Researcher: The target is a PadR-family DNA-binding transcriptional regulator from Bacillales: MKEMLPLTEAFYYILIVLYTEPSHGYGIMQDTEKRSGGRVKIGAGTLYTALNTLLNKGLIELYPVPEGTDARRKMYAITEMGKQVVEAEVARLEELVQVGRQALITNKR

The starting design is an 82-residue minibinder: MSEKELRKRLKELERELEKNPKNKKAAREFIRLSKEYIKKIGGNLDKFLGFLYEEAPNFPMEEDHFYDFMEVFDDFKEAANQ

Co-folded model of the target and the binder:
């Protein structure tokens, strides 16, 4: 778990998107861009490798899709371990922000 | 096409797609040339992914083409496991 941190920005956004609900690859890409205000655009190559890595590490899993759905539209869901990793990363980032802001306030004149 | 020519053409298509993600011709050609490039380098997906990361990172596509492109990786990965 700790060896999973820090998350890359791609891992972070993928896990955040899936934290709220299961989604397919194209949906993950679109939601990431939306949540980041257009700043983060996960390319298809990066998305492919990131999803496979997260599957292999047990942070996400394949989610059942209705019969007759396009087989290329794999659905993913976050696992309990993935949720714990996201929560740990958010806590880590909060600490970094608090420490950073304190230093900037103290030395910015 | 040589490996160098394929990379050059893929970068041109990436710029086209970033400017106009709805360009169906550019998306299909990007997918086709990606397959050619992967074959040219002996099916080395890691090398191809490195190229995408470093030189052609932004190639948005309409949804059907996006999934066609993702299937390229699965097809080559499956063949390598045979």
């Amino acid at each position: 778990m700790k060896e999973m941190l820090p998350l890359t920005e791609a891992f972070y956004y993928i896990l955040i998107v899936l934290y709220t609900e299961p989604s397919h690859g194209y949906g993950i890409m679109q939601d990431t861009e939306k949540r980041s205000g257009g700043r983060v655009k996960i390319g298809a190559g990066t998305l492919y490798t990131a999803l496979n890595t997260l599957l292999n590490k047990g942070l996400i899993e394949l989610y059942p899709v209705p019969e007759g759905t396009d087989a290329r539209r794999k659905m993913y869901a976050i696992t309990e371990m993935g949720k714990q990793v996201v929560e740990a990363e958010v806590a880590r980032l909060e600490e970094l922000v608090q420490v950073g802001r304190q230093a900037l306030i103290t030395n910015k004149r | 096409m040589s490996e160098k020519e394929l990379r050059k053409r893929l970068k041109e298509l990436e710029r086209e797609l970033e400017k106009n993600p709805k360009n169906k011709k550019a998306a299909r050609e990007f997918i086709r040339l990606s397959k050619e490039y992967i074959k040219k380098i002996g099916g080395n997906l890691d090398k191809f992914l490195g190229f995408l990361y470093e030189e052609a990172p932004n190639f948005p596509m309409e949804e059907d083409h996006f999934y066609d492109f993702m299937e390229v990786f699965d097809d080559f990965k499956e063949a390598a496991n045979q």

How does it sit?

Modeller: Every structure and binding effect here is computed, not measured. The binder's fourth helix lays F66, F69, M70 and F73 across a patch including target Y26, A44 and Y48, while its acidic residues pair with target R72, R73 and K74. Helix 3 and the connecting loop add contacts.

Researcher: Round one is E63D. Binder E63, in helix 4, rests against target Y26 and forms a salt bridge with R73. Upgrade or downgrade?

Modeller: A large predicted downgrade from the start, with no reliable pose. Aspartate keeps the charge but is shorter, so reach probably matters.

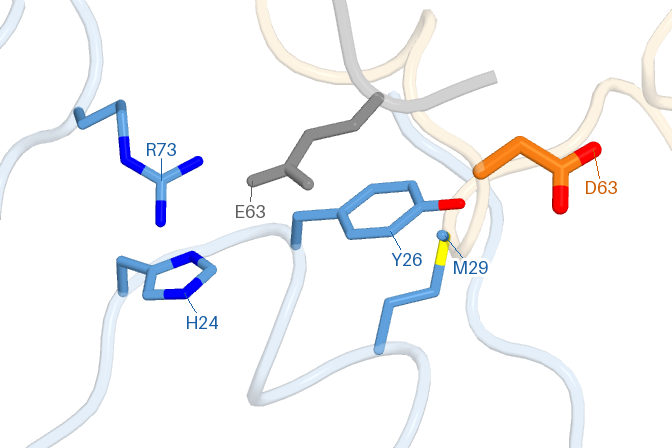
E63D laid onto the earlier pose near target H24, Y26, M29 and R73, with the old side chain gray, the new orange and target residues blue. Each close-up shows one of several predicted models, with close polar atoms joined by dashes; the discussion ignores those that don't recur across predictions.

Researcher: Next come Y53L, M70L and K77W. Binder M70 lies against target A44 and Y48; Y53, in helix 3, grazes target T46; K77 grazes target Y48 and N52. What happens to affinity?

Modeller: Predicted affinity falls, and the binder's placement becomes uncertain. Branched leucine may fit less well than flexible methionine, but the edits aren't separated.

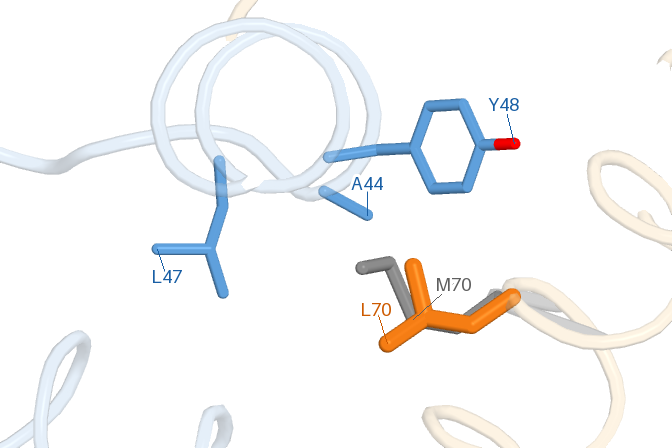
M70L beside target A44, L47 and Y48.

Researcher: How do D64Q and D74Y change affinity? These helix 4 aspartates pair with target R72 and K74, respectively.

Modeller: They probably lower it sharply, and no dependable pose is predicted. Removing negative charge opposite basic residues is a plausible cause, though either edit could dominate.

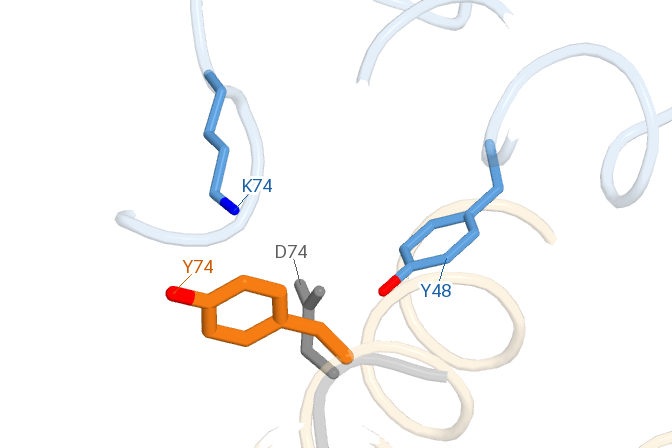
D74Y overlaid on the earlier pose, with target Y48 and K74.

Researcher: E63Q replaces the glutamate that meets target Y26 and R73. Does it bind less well than the incumbent, still the starting design?

Modeller: Yes, less well in the prediction, with no settled pose. Glutamine keeps the length without the charge. Taken with aspartate, that suggests both matter.

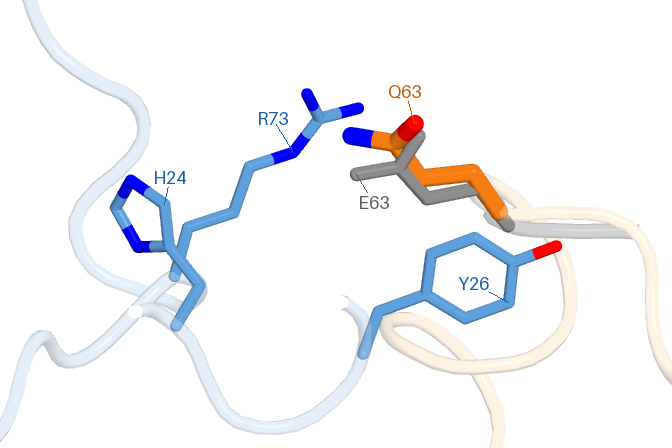
E63Q with target H24, Y26 and R73.

Researcher: K77Y changes the helix 4 lysine that brushes target Y48 and N52. Is that an upgrade or a downgrade?

Modeller: A predicted downgrade, without a trustworthy pose. The lysine's faint contacts don't explain the loss.

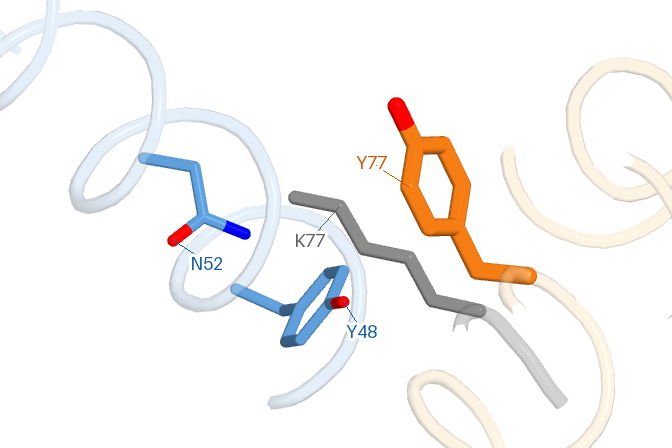
K77Y near target Y48 and N52.

Researcher: What happens with D64P and F66D? Binder D64 pairs with target R72, and F66 nestles among target G25, Y26, M29, A44 and L47.

Modeller: Computed affinity falls steeply, and no clear pose emerges. Aspartate would put charge in a largely nonpolar site, while proline removes a salt bridge and constrains the backbone. Either could hurt.

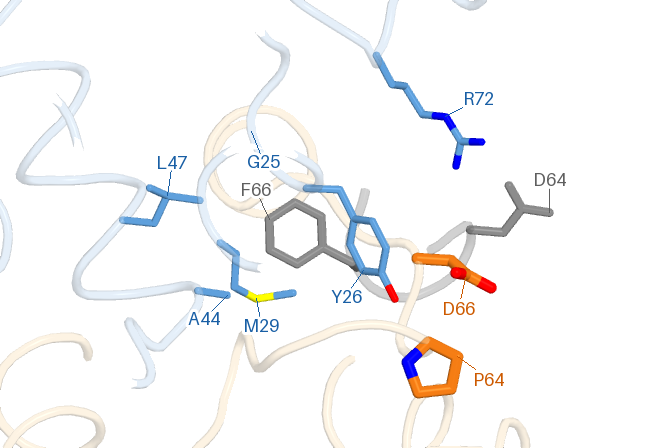
F66D and D64P on the earlier pose, with target G25, Y26, M29, A44, L47 and R72.

Researcher: How do L52V, E63M and D74I change affinity? Binder L52, in helix 3, skims target G45; E63 meets target Y26 and R73; D74 pairs with target K74.

Modeller: They are expected to lower it greatly, leaving the pose unresolved. Nonpolar replacements cannot form salt bridges, which may matter more than trimming the leucine.

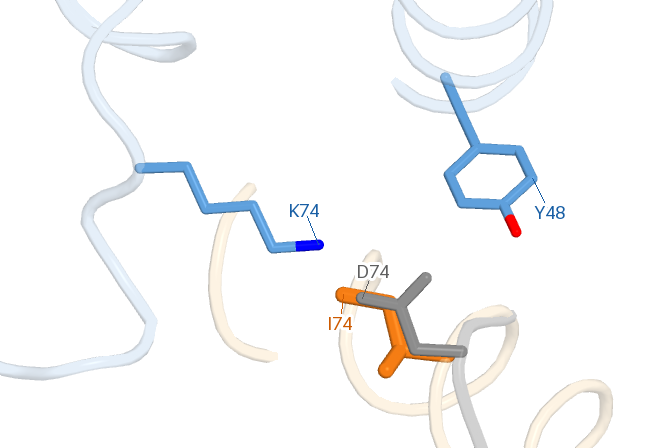
D74I on the earlier pose, beside target Y48 and K74.

Researcher: Now Y53I and F73M. Binder Y53 grazes target T46, and F73 leans on target Y48. Does this variant bind less well than the incumbent?

Modeller: No, it is predicted to bind far better and becomes the incumbent. I53 settles against target G45 and T46. M73 keeps contact with target Y48 and adds a backbone hydrogen bond to it. Binder L45 and L49 also reach that tyrosine, and L52 meets target G45, although L49 leaves G45 and F66 leaves target A44. Replacing bulky rings may let helix 3 sit closer, but neither edit can take sole credit.

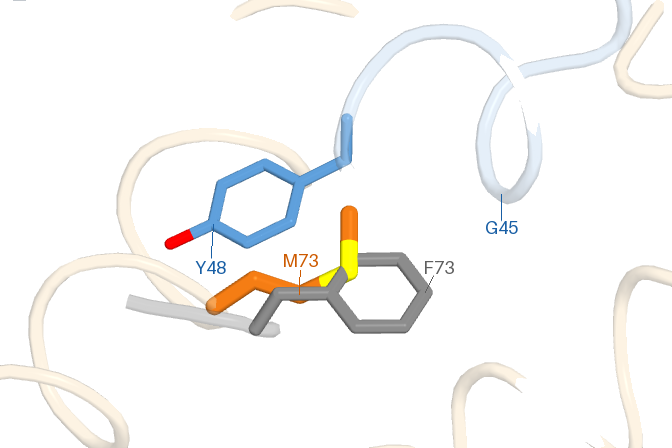
F73M with target G45 and Y48.

Researcher: On that background come D68E and D74G. Binder D68 pairs with target R72. D74 now touches and hydrogen-bonds to target Y48, besides pairing with K74. Upgrade or downgrade?

Modeller: A large modelled downgrade. E68 finds no lasting partner, and G74 only brushes target Y48. Binder L45 and I53 lose their packing, though F66 regains target A44. Losing the interactions of D74 is a likely cause, and glycine may also loosen the helix.

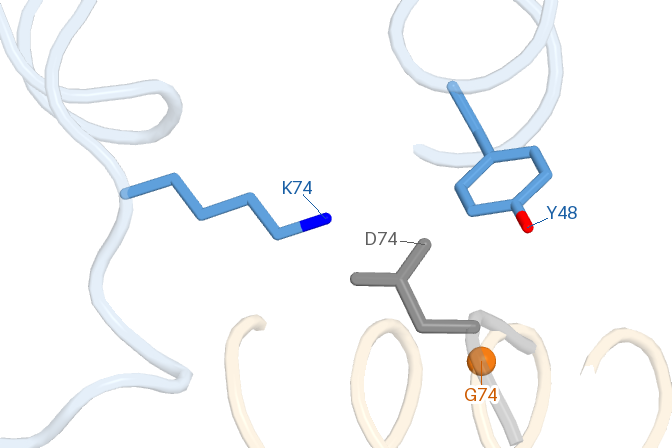
D74G beside target Y48 and K74.

Researcher: What happens when L49G and Y67L are introduced? Binder L49 touches target Y48. Y67 lies against target H24, Y26, R72 and R73, and hydrogen-bonds to the Y26 backbone.

Modeller: Predicted affinity drops sharply. G49 merely skims target T49, while L67 keeps only the arginines and loses the hydrogen bond. Again binder L45 and I53 lose packing as F66 gains target A44. Weaker helix 3 contact, the missing polar group at 67, or both could be responsible.

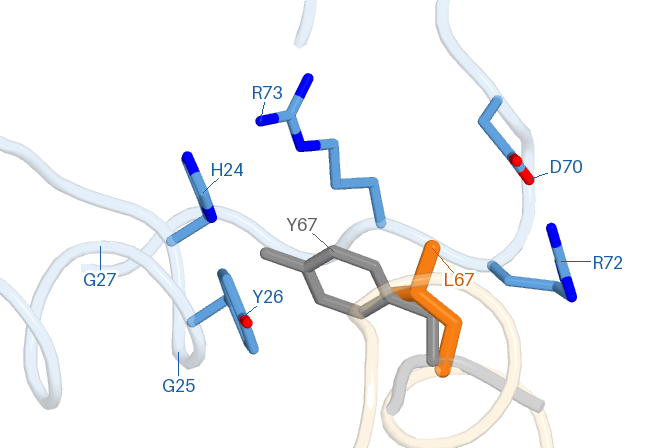
Y67L among target H24, Y26, R72 and R73.

Researcher: How do L52K, F59V and E62P change affinity? Binder L52 rests on target G45. In the loop, F59 touches target A44 and E62 grazes target Y26.

Modeller: They probably lower it a great deal, with no convincing pose predicted. A charge at a packing position or a stiffened loop could be costly, but this round cannot apportion blame.

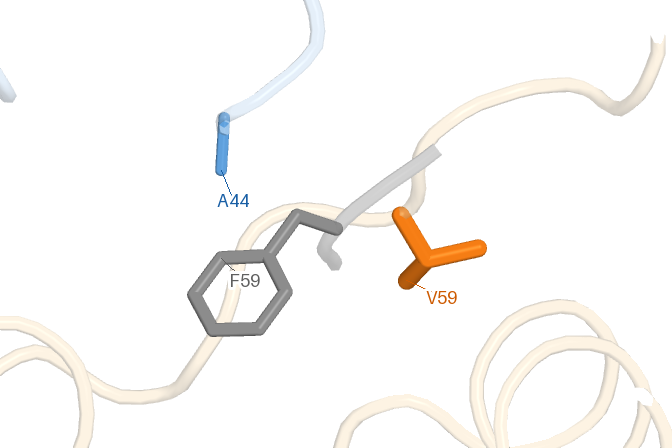
F59V laid onto the earlier pose beside target A44.

Researcher: Take Y67W and K77I. Binder Y67 contacts target H24, Y26, R72 and R73, while K77 brushes target Y48 and N52. Is binding weaker than the incumbent's?

Modeller: Yes, much weaker as modelled. I77 gains packing against target Y48 and F66 against target A44, but W67 loses target R72 and the hydrogen bond to Y26. Helix 3 loses contacts with target Y48 and G45, so the larger ring may be shifting the binder, though I77 could contribute.

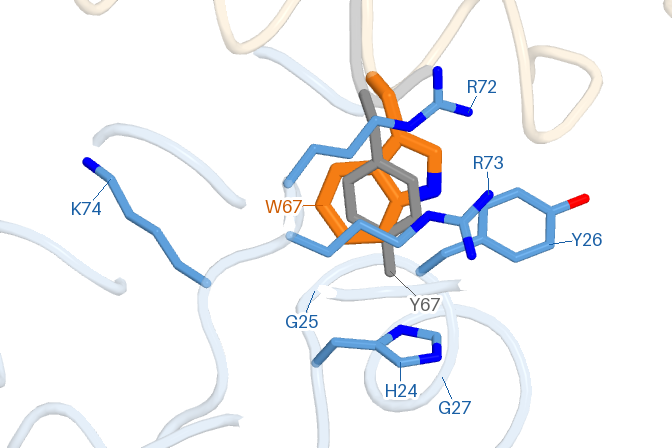
Y67W among target H24, Y26, R72 and R73.

Researcher: Next are Y67D, M70I and D74Q. Binder Y67 has those same partners, M70 covers target A44 and Y48, and D74 holds target Y48 and K74. Upgrade or downgrade?

Modeller: A large downgrade in the prediction, with the placement uncertain. Losing the ring and the salt bridge could each hurt, as could beta-branched isoleucine in the helix.

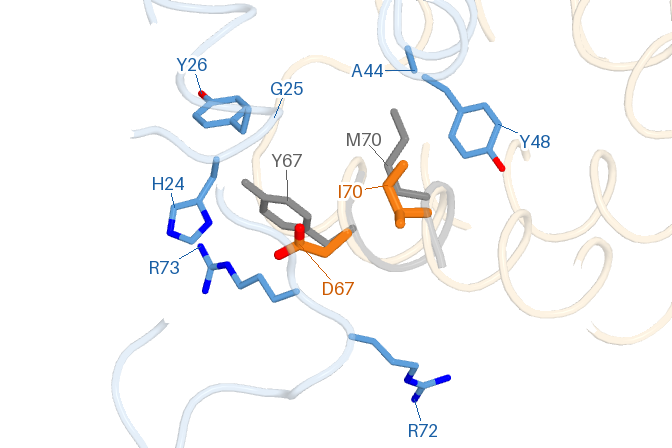
Y67D and M70I with target H24, Y26, A44, Y48, R72 and R73.

Researcher: What happens with M61I, E63F and D74Y? Binder M61, in the loop, makes a backbone hydrogen bond with target Y26. E63 meets target Y26 and R73, and D74 meets target Y48 and K74.

Modeller: Computed affinity falls heavily, without a credible pose. As in earlier rounds, removing these acids is the likely problem; the effect of M61I is unclear.

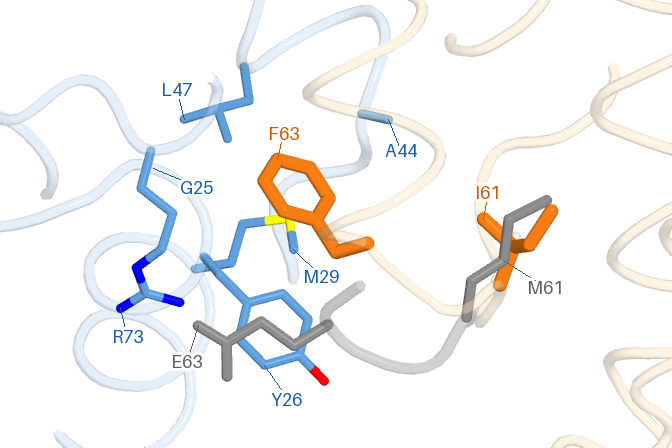
E63F and M61I on the earlier pose, near target Y26, M29, A44 and R73.

Researcher: How does F59V alone change affinity? That loop phenylalanine rests on target A44.

Modeller: It probably raises it, according to the prediction, and the edit is carried forward. V59 has no persistent target contact, so contacts don't explain the gain. The earlier loss with this edit now points toward L52K or E62P.

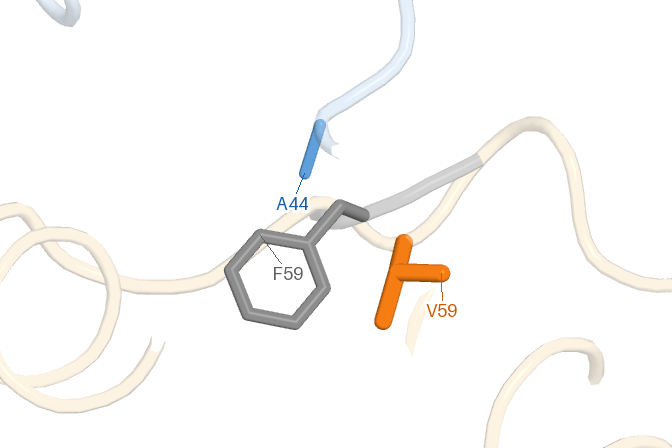
F59V beside target A44.

Researcher: Now F66L, Y67Q and D68S. Binder F66 touches target G25, Y26, M29 and L47. Y67 hydrogen-bonds to target H24 and the Y26 backbone and lies along R72 and R73. D68 pairs with target R72. Does this variant bind less well than the incumbent?

Modeller: No, it is predicted to bind better and takes over. L66 fits against target Y26, M29, A44 and L47. Q67 hydrogen-bonds to the backbone of target R72 and touches R73, while S68 has no steady partner. Binder I53 reaches target T49, M61 meets target A44, and V59 forms a backbone-to-backbone hydrogen bond with that alanine. Helix 3 gives up some packing on target G45 and Y48. Smaller side chains may let the loop approach, but no edit is isolated.

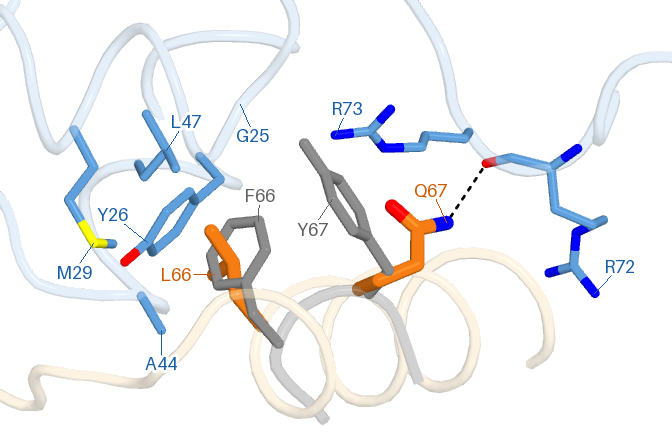
F66L and Y67Q with target Y26, M29, A44, L47, R72 and R73.

Researcher: Which design is best overall?

Modeller: The one carrying Y53I, F59V, F66L, Y67Q, D68S and F73M, with a confident modelled interface and far better predicted binding than the start: MSEKELRKRLKELERELEKNPKNKKAAREFIRLSKEYIKKIGGNLDKFLGFLIEEAPNVPMEEDHLQSFMEVMDDFKEAANQ

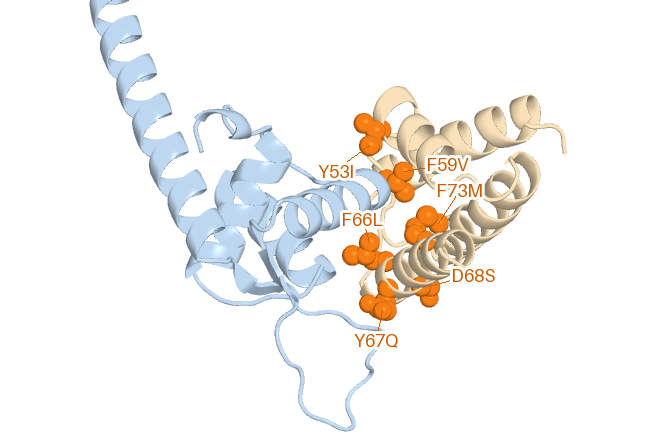
The final complex, with the target pale blue, the binder pale orange and side chains that differ from the start as orange spheres.

Researcher: What does this target want from a binder?

Modeller: The predictions favor a nonpolar center flanked by acids. The clearest case is glutamate at binder 63, long enough to reach target R73. Aspartate at 74 suits target Y48 and K74, though it is only changed alongside other edits. Binder D75 pairs with target R72, and the acid at 68 appears dispensable.

In the center, they favor moderately sized hydrophobic side chains: binder L66 by target Y26 and M29, L49, M70 and M73 around target Y48, and I53 on target T49. Binder F69 stays against target A44 and G45, valine beats phenylalanine at 59, and glutamine or tyrosine at 67 can hydrogen-bond to the target backbone.

They disfavor shortening or neutralizing binder E63 and putting tyrosine at 77, where lysine ends up hydrogen-bonded to target N52. On the weaker evidence of combined edits, they also argue against replacing D74, charge at 52 or 66, glycine at 49, and proline at 62 or 64.